Target, the DNA/RNA-binding protein Alba: MAENADVIFVGNKPPMSYVLAIITSLSSGKINEITLKARGQAITTAVDVAEITRNRFIKELQVSKIAIGTTEMPPREGENKSRMVSTMEITLTKQV

Starting nanobody: QVQLVESGGGVVQPGRSLRLSCAASGSTFNIQEMGWYRQAPGKQRELVASIRVGSGSTNYADSVKGRFTISRDNSKNTMYLQMNSLKPEDTAVYYCYADRLIILPDDVEVMVRYWGQGTQVTVSS

Structure prediction before any mutation:
């Protein structure tokens, strides 16, 4: 766990896995900012992860940016059309 | 750990060219993107150019389109920025970066950005 993640891609793992990744990255002291990137159903998880981390573990952490968007994803197996998926990026910044 | 070493900076007259190099060493597997930022004194660091390792897709700041070209030599893990028609406004410290995808033990995907130390480019008459 010596790596200092700048971005965490939120997927379908338990929320605490992402919380741990945030804590580990910020505890190095080398970075003060981390971005959660999520698509589709993972957006809810990303919000939960940000709130759990701020409220239970790192109280000086603030939500400094929220960006939403849409991205095109490759077609699912057996489909000939790409699909449009909602996106969210949540940036958490440790107040100095 | 990924180490990035820039080279090729210097002092040149307006209208001349420079070529920056950025050599990556260490744990270079799963680098997804490389690129260049620059920072002039008193200004915020700004993206200049980026290249996706797999697809080779490039992106450029509007201020450098048509003048700068980013490229990468896959066999050497080295990225280049060819800077033509240089202007005084291009004077800055140029930093290369590399974004590496890391998969943690519980299959959490994270991106780690590594930075070089920077190389000075000065365009003056």
């Amino acid at each position: 766990m010596a790596e200092n993640a700048d971005v965490i891609f939120v997927g379908n793992k338990p929320p605490m896995s992402y919380v741990l990744a945030i804590i580990t990255s910020l505890s190095s002291g080398k970075i003060n900012e981390i971005t959660l990137k999520a698509r589709g159903q993972a957006i809810t998880t990303a919000v939960d992860v940000a709130e759990i981390t701020r409220n239970r573990f790192i109280k000086e952490l603030q939500v400094s940016k929220i960006a939403i968007g849409t991205t095109e994803m490759p077609p699912r197996e057996g489909e000939n059309k790409s699909r449009m998926v909602s996106t969210m990026e949540i940036t958490l910044t440790k107040q100095v | 750990q990924v180490q990035l070493v820039e080279s090729g900076g210097g002092v040149v007259q307006p209208g001349r060219s420079l070529r920056l190099s950025c050599a990556a060493s260490g744990s270079t597997f799963n680098i997804q993107e490389m690129g260049w930022y620059r920072q002039a004194p008193g200004k915020q660091r700004e993206l200049v150019a980026s290249i996706r390792v797999g697809s080779g897709s490039t992106n450029y700041a509007d201020s450098v389109k048509g003048r700068f070209t980013i490229s990468r030599d896959n066999s050497k893990n080295t990225m280049y920025l060819q800077m033509n028609s240089l202007k005084p406004e291009d004077t800055a410290v140029y930093y290369c970066y590399a974004d590496r995808l890391i998969i943690l033990p519980d299959d959490v995907e994270v991106m780690v950005r590594y930075w070089g130390q920077g190389t000075q480019v000065t365009v003056s008459s």

The nanobody engaged Alba through CDR3. Binder Glu109 and Met111 formed backbone hydrogen bonds along the target strand from Asp6 to Phe9, while binder Val108 rested against Ser17 and Tyr18 of a target helix. Numbering is sequential along each chain, and residues belong to the binder unless assigned to Alba. All structures and outcomes were computed, and none was confirmed by experiment.

## Design 1

Asp107→Tyr with Glu109→Lys was computed to be favorable, and this design replaced the starting nanobody as the reference. Tyr107 only grazed Alba Lys13, giving up a salt bridge, while Lys109 kept the backbone hydrogen bond and packing with Alba Phe9. These contacts did not explain the gain.

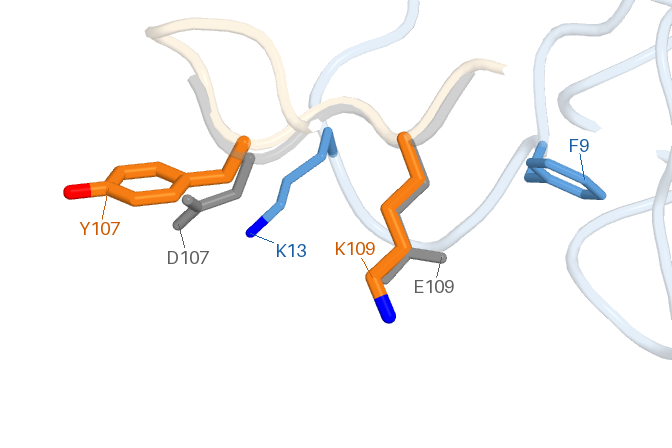
Glu109→Lys and Asp107→Tyr near Alba Phe9 and Lys13, with old side chains gray, new ones orange and target residues blue. Only one of the repeated predictions is pictured each time, with dashes for its possible hydrogen bonds; the text counts only contacts that most of the models share.

## Design 2

With Asp106→Glu and Met111→Leu, the modelled interface deteriorated sharply. Position 106 made marginal contact before and after, and Leu111 retained methionine's backbone bonds and its packing against Alba Val7 and Phe9, leaving no evident cause.

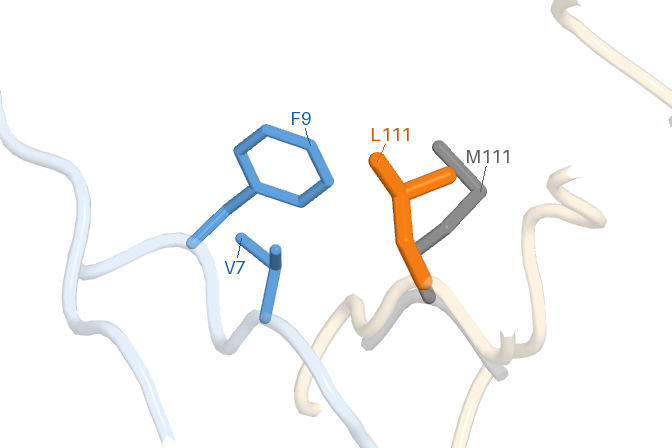
Met111→Leu beside Alba Val7 and Phe9.

## Design 3

Lys109→Met with Val110→Leu was predicted to be strongly deleterious. In the reference, Lys109 lay against Alba Phe9 and Val110 against Alba Ala5 and Ile8, but the variant could not be placed reliably. Losing valine, whose β-branched shape suits strands, may have contributed.

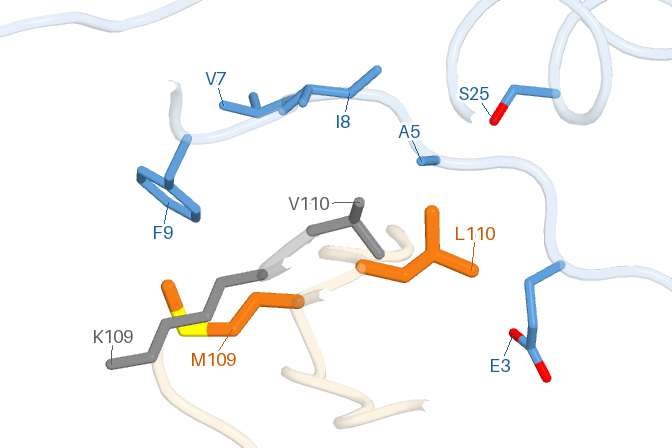
Val110→Leu and Lys109→Met overlaid on the reference pose, near Alba Ala5, Ile8 and Phe9.

## Design 4

Asp106→Pro, Tyr107→Ser and Val108→Leu came out far behind in the prediction, with no dependable binding geometry. Of the original residues, only Val108 had packed closely, against Alba Ser17 and Tyr18. Leucine may have fitted poorly there, or proline may have distorted the loop.

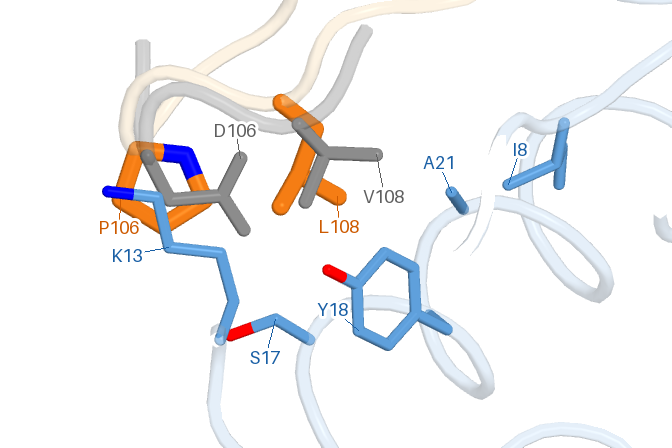
Val108→Leu and Asp106→Pro near Alba Lys13, Ser17 and Tyr18.

## Design 5

Leu101→Met with Arg113→Asn was computed to be highly unfavorable. Leu101 had contacted Alba Phe9, and Arg113 had made a backbone hydrogen bond to Alba Asp6. The variant's position was too uncertain to show what became of either interaction.

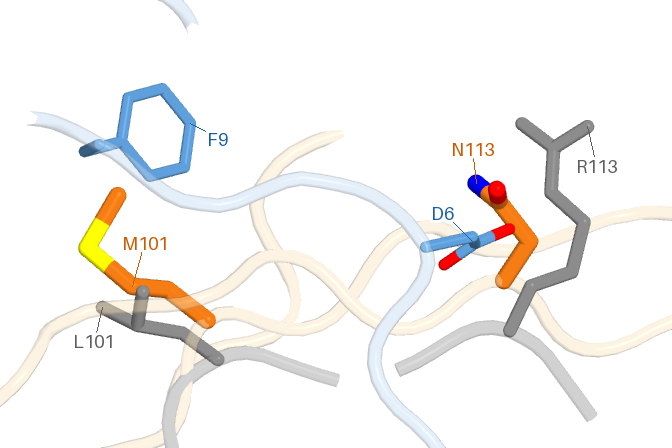
Arg113→Asn and Leu101→Met beside Alba Asp6 and Phe9.

## Design 6

Tyr107→Asp with Val108→Ile was predicted to be neutral and was not carried forward. The restored aspartate only brushed Alba Lys13, without recovering the salt bridge. Isoleucine, β-branched and nonpolar like valine, preserved the packing against Alba Ser17 and Tyr18.

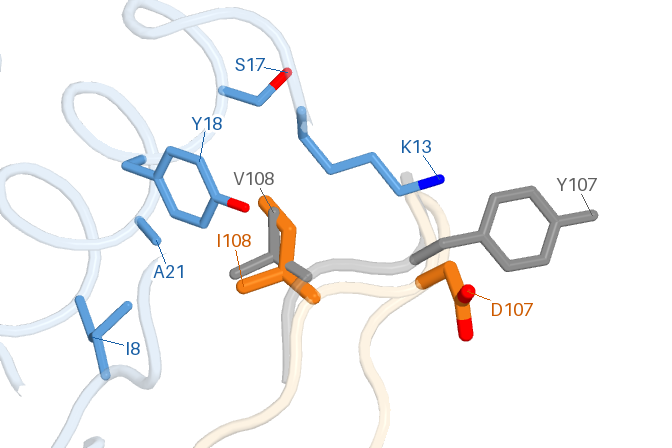
Val108→Ile and Tyr107→Asp near Alba Lys13, Ser17 and Tyr18.

## Design 7

With Phe29→Ser and Met111→Ile, the modelled interface improved, giving a new reference. Position 29, in CDR1, had no stable target contact in either form. Ile111 kept the backbone bonds to Alba Asp6 and Val7 and the packing against Alba Val7 and Phe9, while Arg113 gained packing against Alba Asp6. Isoleucine's preference for strands may have steadied this pairing, although its effect was not isolated.

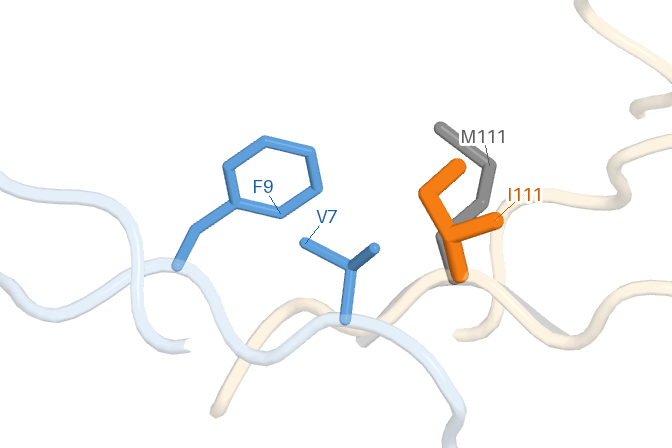
Met111→Ile beside Alba Val7 and Phe9.

## Design 8

Arg100→Tyr with Ile111→Leu fell far behind in the prediction. Position 100 lost a faint contact with Alba Glu3. Leu111 still lay against Alba Val7 and Phe9 but lost the backbone bond to Alba Asp6. Together with design 2, this suggested that leucine's shape suited the site poorly, though both designs carried a second change.

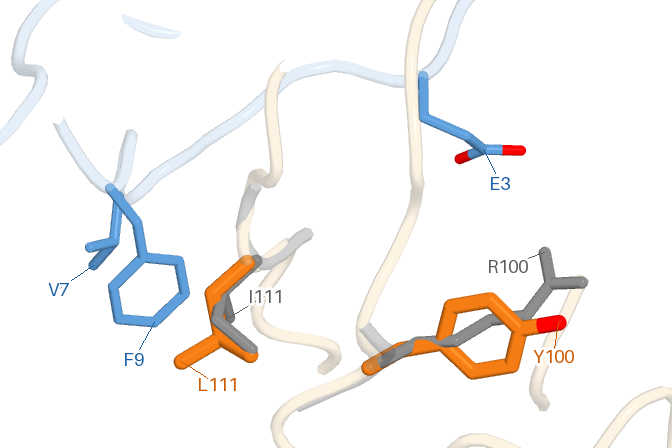
Ile111→Leu and Arg100→Tyr near Alba Glu3, Val7 and Phe9.

## Design 9

Leu101→Ile, Lys109→Leu and Ile111→Val were together computed to be very unfavorable, and no reliable complex emerged. Positions 109 and 111 had both paired with the target strand and contacted Alba Phe9. The smaller valine may have covered that surface less fully, but the other changes could equally have been responsible.

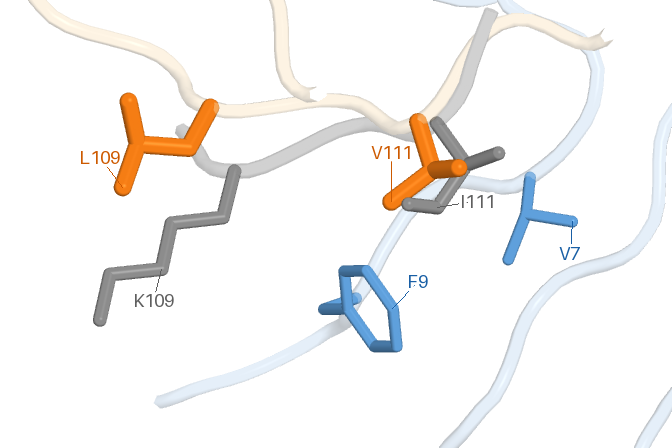
Ile111→Val and Lys109→Leu superimposed on the reference pose, beside Alba Val7 and Phe9.

## Design 10

Arg52→Ser, Ile102→Ala and Tyr114→His were jointly predicted to be beneficial and entered the reference. None of the new residues touched Alba consistently, and the hydrogen bond from Tyr114 to Alba Glu3 disappeared. Elsewhere, Leu104 gained packing against Alba Ala21, and Asp106 against Alba Ser17. The benefit may therefore have been indirect, with CDR3 settling against the helix.

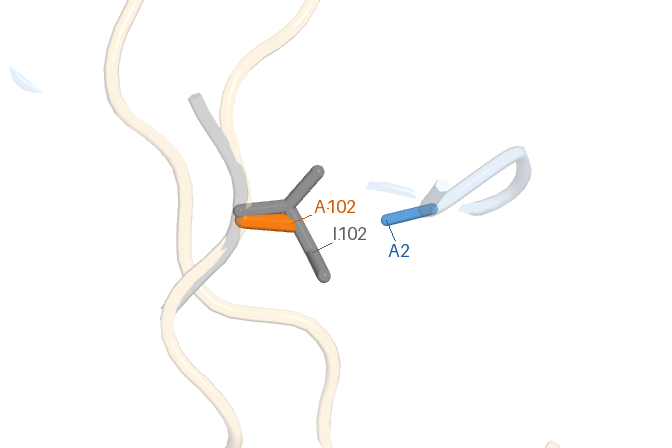
Ile102→Ala shown with Alba Ala2.

## Design 11

With Val108→Ile and Val112→Leu, the modelled interface deteriorated greatly. Ile108 kept valine's contacts, whereas the light contacts of position 112 with Alba Asn4, Ala5 and Asp6 narrowed to Asp6 alone. Leu104 and Asp106 also lost their packing against the helix. Because Ile108 was tolerated in design 6, Leu112 was the likelier cause, although the backgrounds differed.

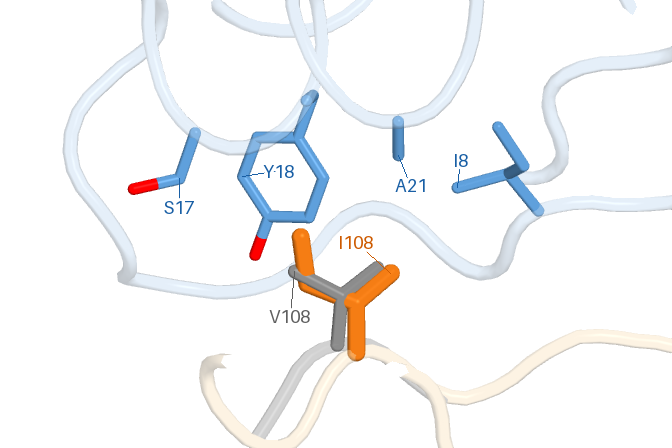
Val108→Ile among Alba Ile8, Ser17, Tyr18 and Ala21.

## Design 12

Arg100→Trp with Asp106→Ile was predicted to be severely deleterious. Neither residue at position 100 held a lasting contact. Ile106 still met Alba Ser17, but the hydrogen bond was gone, and Val108 lost its packing against the same serine. A nonpolar side chain cannot partner a hydroxyl group, which plausibly contributed.

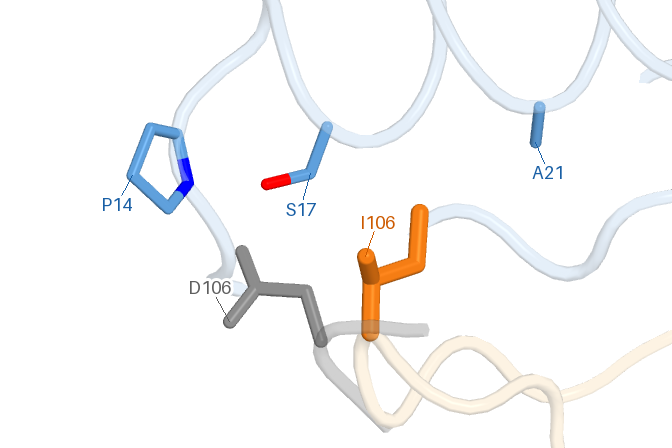
Asp106→Ile near Alba Pro14, Ser17 and Ala21.

## Design 13

Leu104→Tyr with Val112→Thr came out far behind, and the predicted arrangement was uncertain. Leu104 had rested on Alba Ala21, whereas Val112 had only skimmed the target. The larger, more polar tyrosine may have been hard to accommodate against the helix, though an effect of threonine could not be excluded.

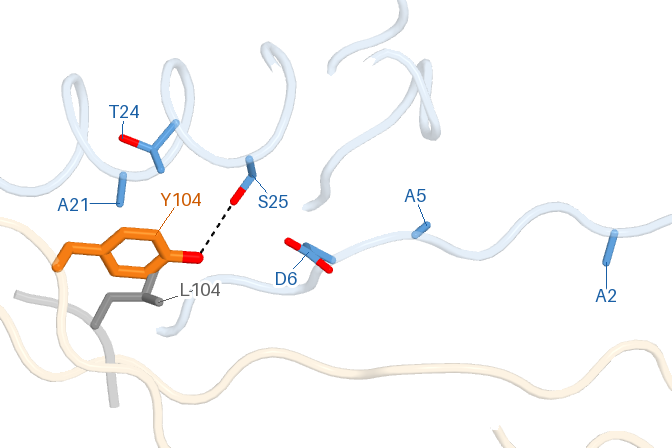
Leu104→Tyr shown with Alba residues including Ala21, Thr24 and Ser25.

## Design 14

Val108→Asp with Arg113→Tyr was computed to be strongly unfavorable, leaving no trustworthy placement. Val108 had packed against Alba Ser17 and Tyr18, and Arg113 against Alba Asp6. Burying a carboxylate at the first site and removing a positive charge near the second could both have been costly.

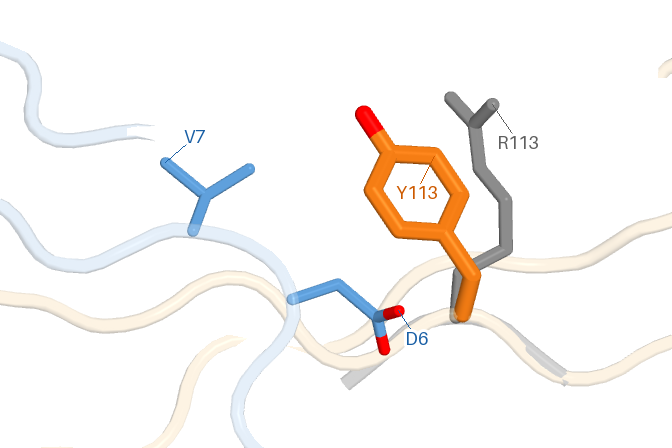
Arg113→Tyr overlaid on the reference pose, beside Alba Asp6 and Val7.

## Design 15

With Glu33→Val and Ile111→Glu, the modelled interface deteriorated severely, and the new contacts could not be assigned. Glu33 had made no regular contact, so the more likely cause was the charge introduced where Ile111 had covered the hydrophobic Alba Val7 and Phe9.

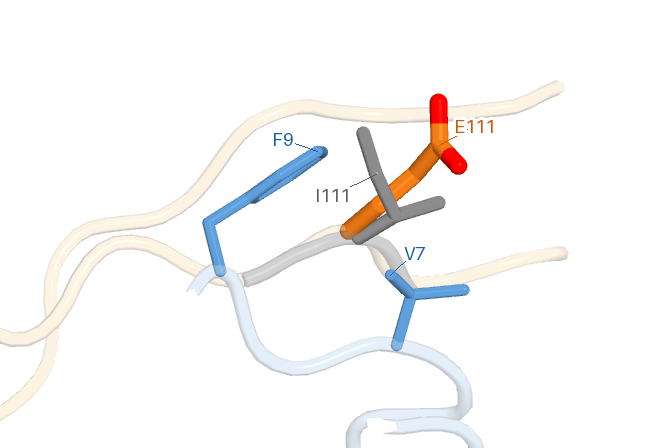
Ile111→Glu beside Alba Val7 and Phe9.

## Design 16

Val108→Ala, Val110→Phe and Ile111→Phe were together predicted to be highly deleterious, and the binding mode was unresolved. Alanine offered less surface to Alba Ser17 and Tyr18, while the aromatic rings may have crowded the target strand where Val110 and Ile111 had sat.

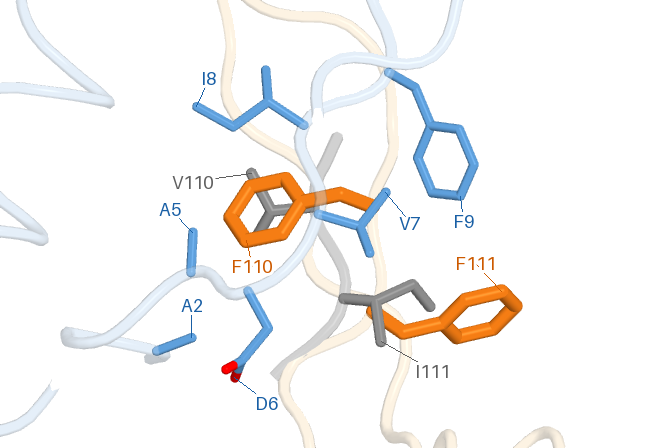
Ile111→Phe and Val110→Phe superimposed on the reference pose, near Alba Ala5, Val7, Ile8 and Phe9.

## Design 17

Leu101→Met with Lys109→Phe was computed to be unfavorable. Met101 packed against Alba Phe9, which Leu101 only grazed in the reference, and Phe109 kept lysine's backbone bond and packing with that residue. The contacts did not account for the decline.

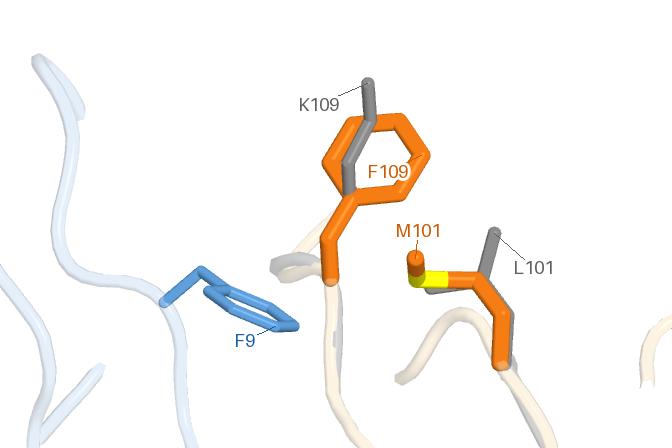
Lys109→Phe and Leu101→Met around Alba Phe9.

## Final design and site preferences

Design 10 was the best overall, combining Phe29→Ser, Arg52→Ser, Ile102→Ala, Asp107→Tyr, Glu109→Lys, Met111→Ile and Tyr114→His. It came out far ahead of the starting nanobody in the prediction, with an interface modelled at moderate confidence.

Final nanobody: QVQLVESGGGVVQPGRSLRLSCAASGSTSNIQEMGWYRQAPGKQRELVASISVGSGSTNYADSVKGRFTISRDNSKNTMYLQMNSLKPEDTAVYYCYADRLAILPDYVKVIVRHWGQGTQVTVSS

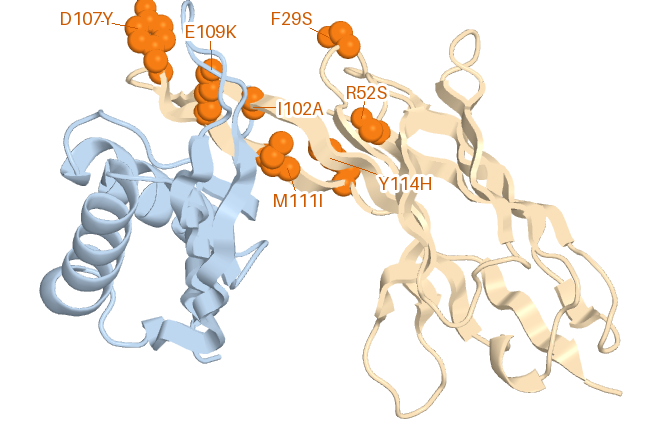
The final complex, with Alba pale blue, the nanobody pale orange and side chains that differ from the start as orange spheres.

The predictions favored a CDR3 that paired with Alba's strand through the backbone of positions 109 and 111, with Arg113 bonding to Alba Asp6. Since changes always came in groups, the side-chain preferences remained inferences. Along the strand, they pointed to lysine at 109 beside Alba Phe9, valine at 110 against Alba Ala5 and Ile8, and isoleucine at 111 over Alba Val7 and Phe9. Along the helix, they pointed to leucine at 104 on Alba Ala21, a short hydrogen-bond acceptor such as aspartate at 106 for Alba Ser17, and a β-branched nonpolar residue at 108 against Alba Ser17 and Tyr18.

The predictions argued against negative charge at 108 or 111, leucine at 108 or 110 to 112, aromatic bulk at 104, 110 or 111, and hydrophobic replacements at 106 or 109. They favored compact, closely fitting side chains on an intact strand pairing over simply adding hydrophobic surface.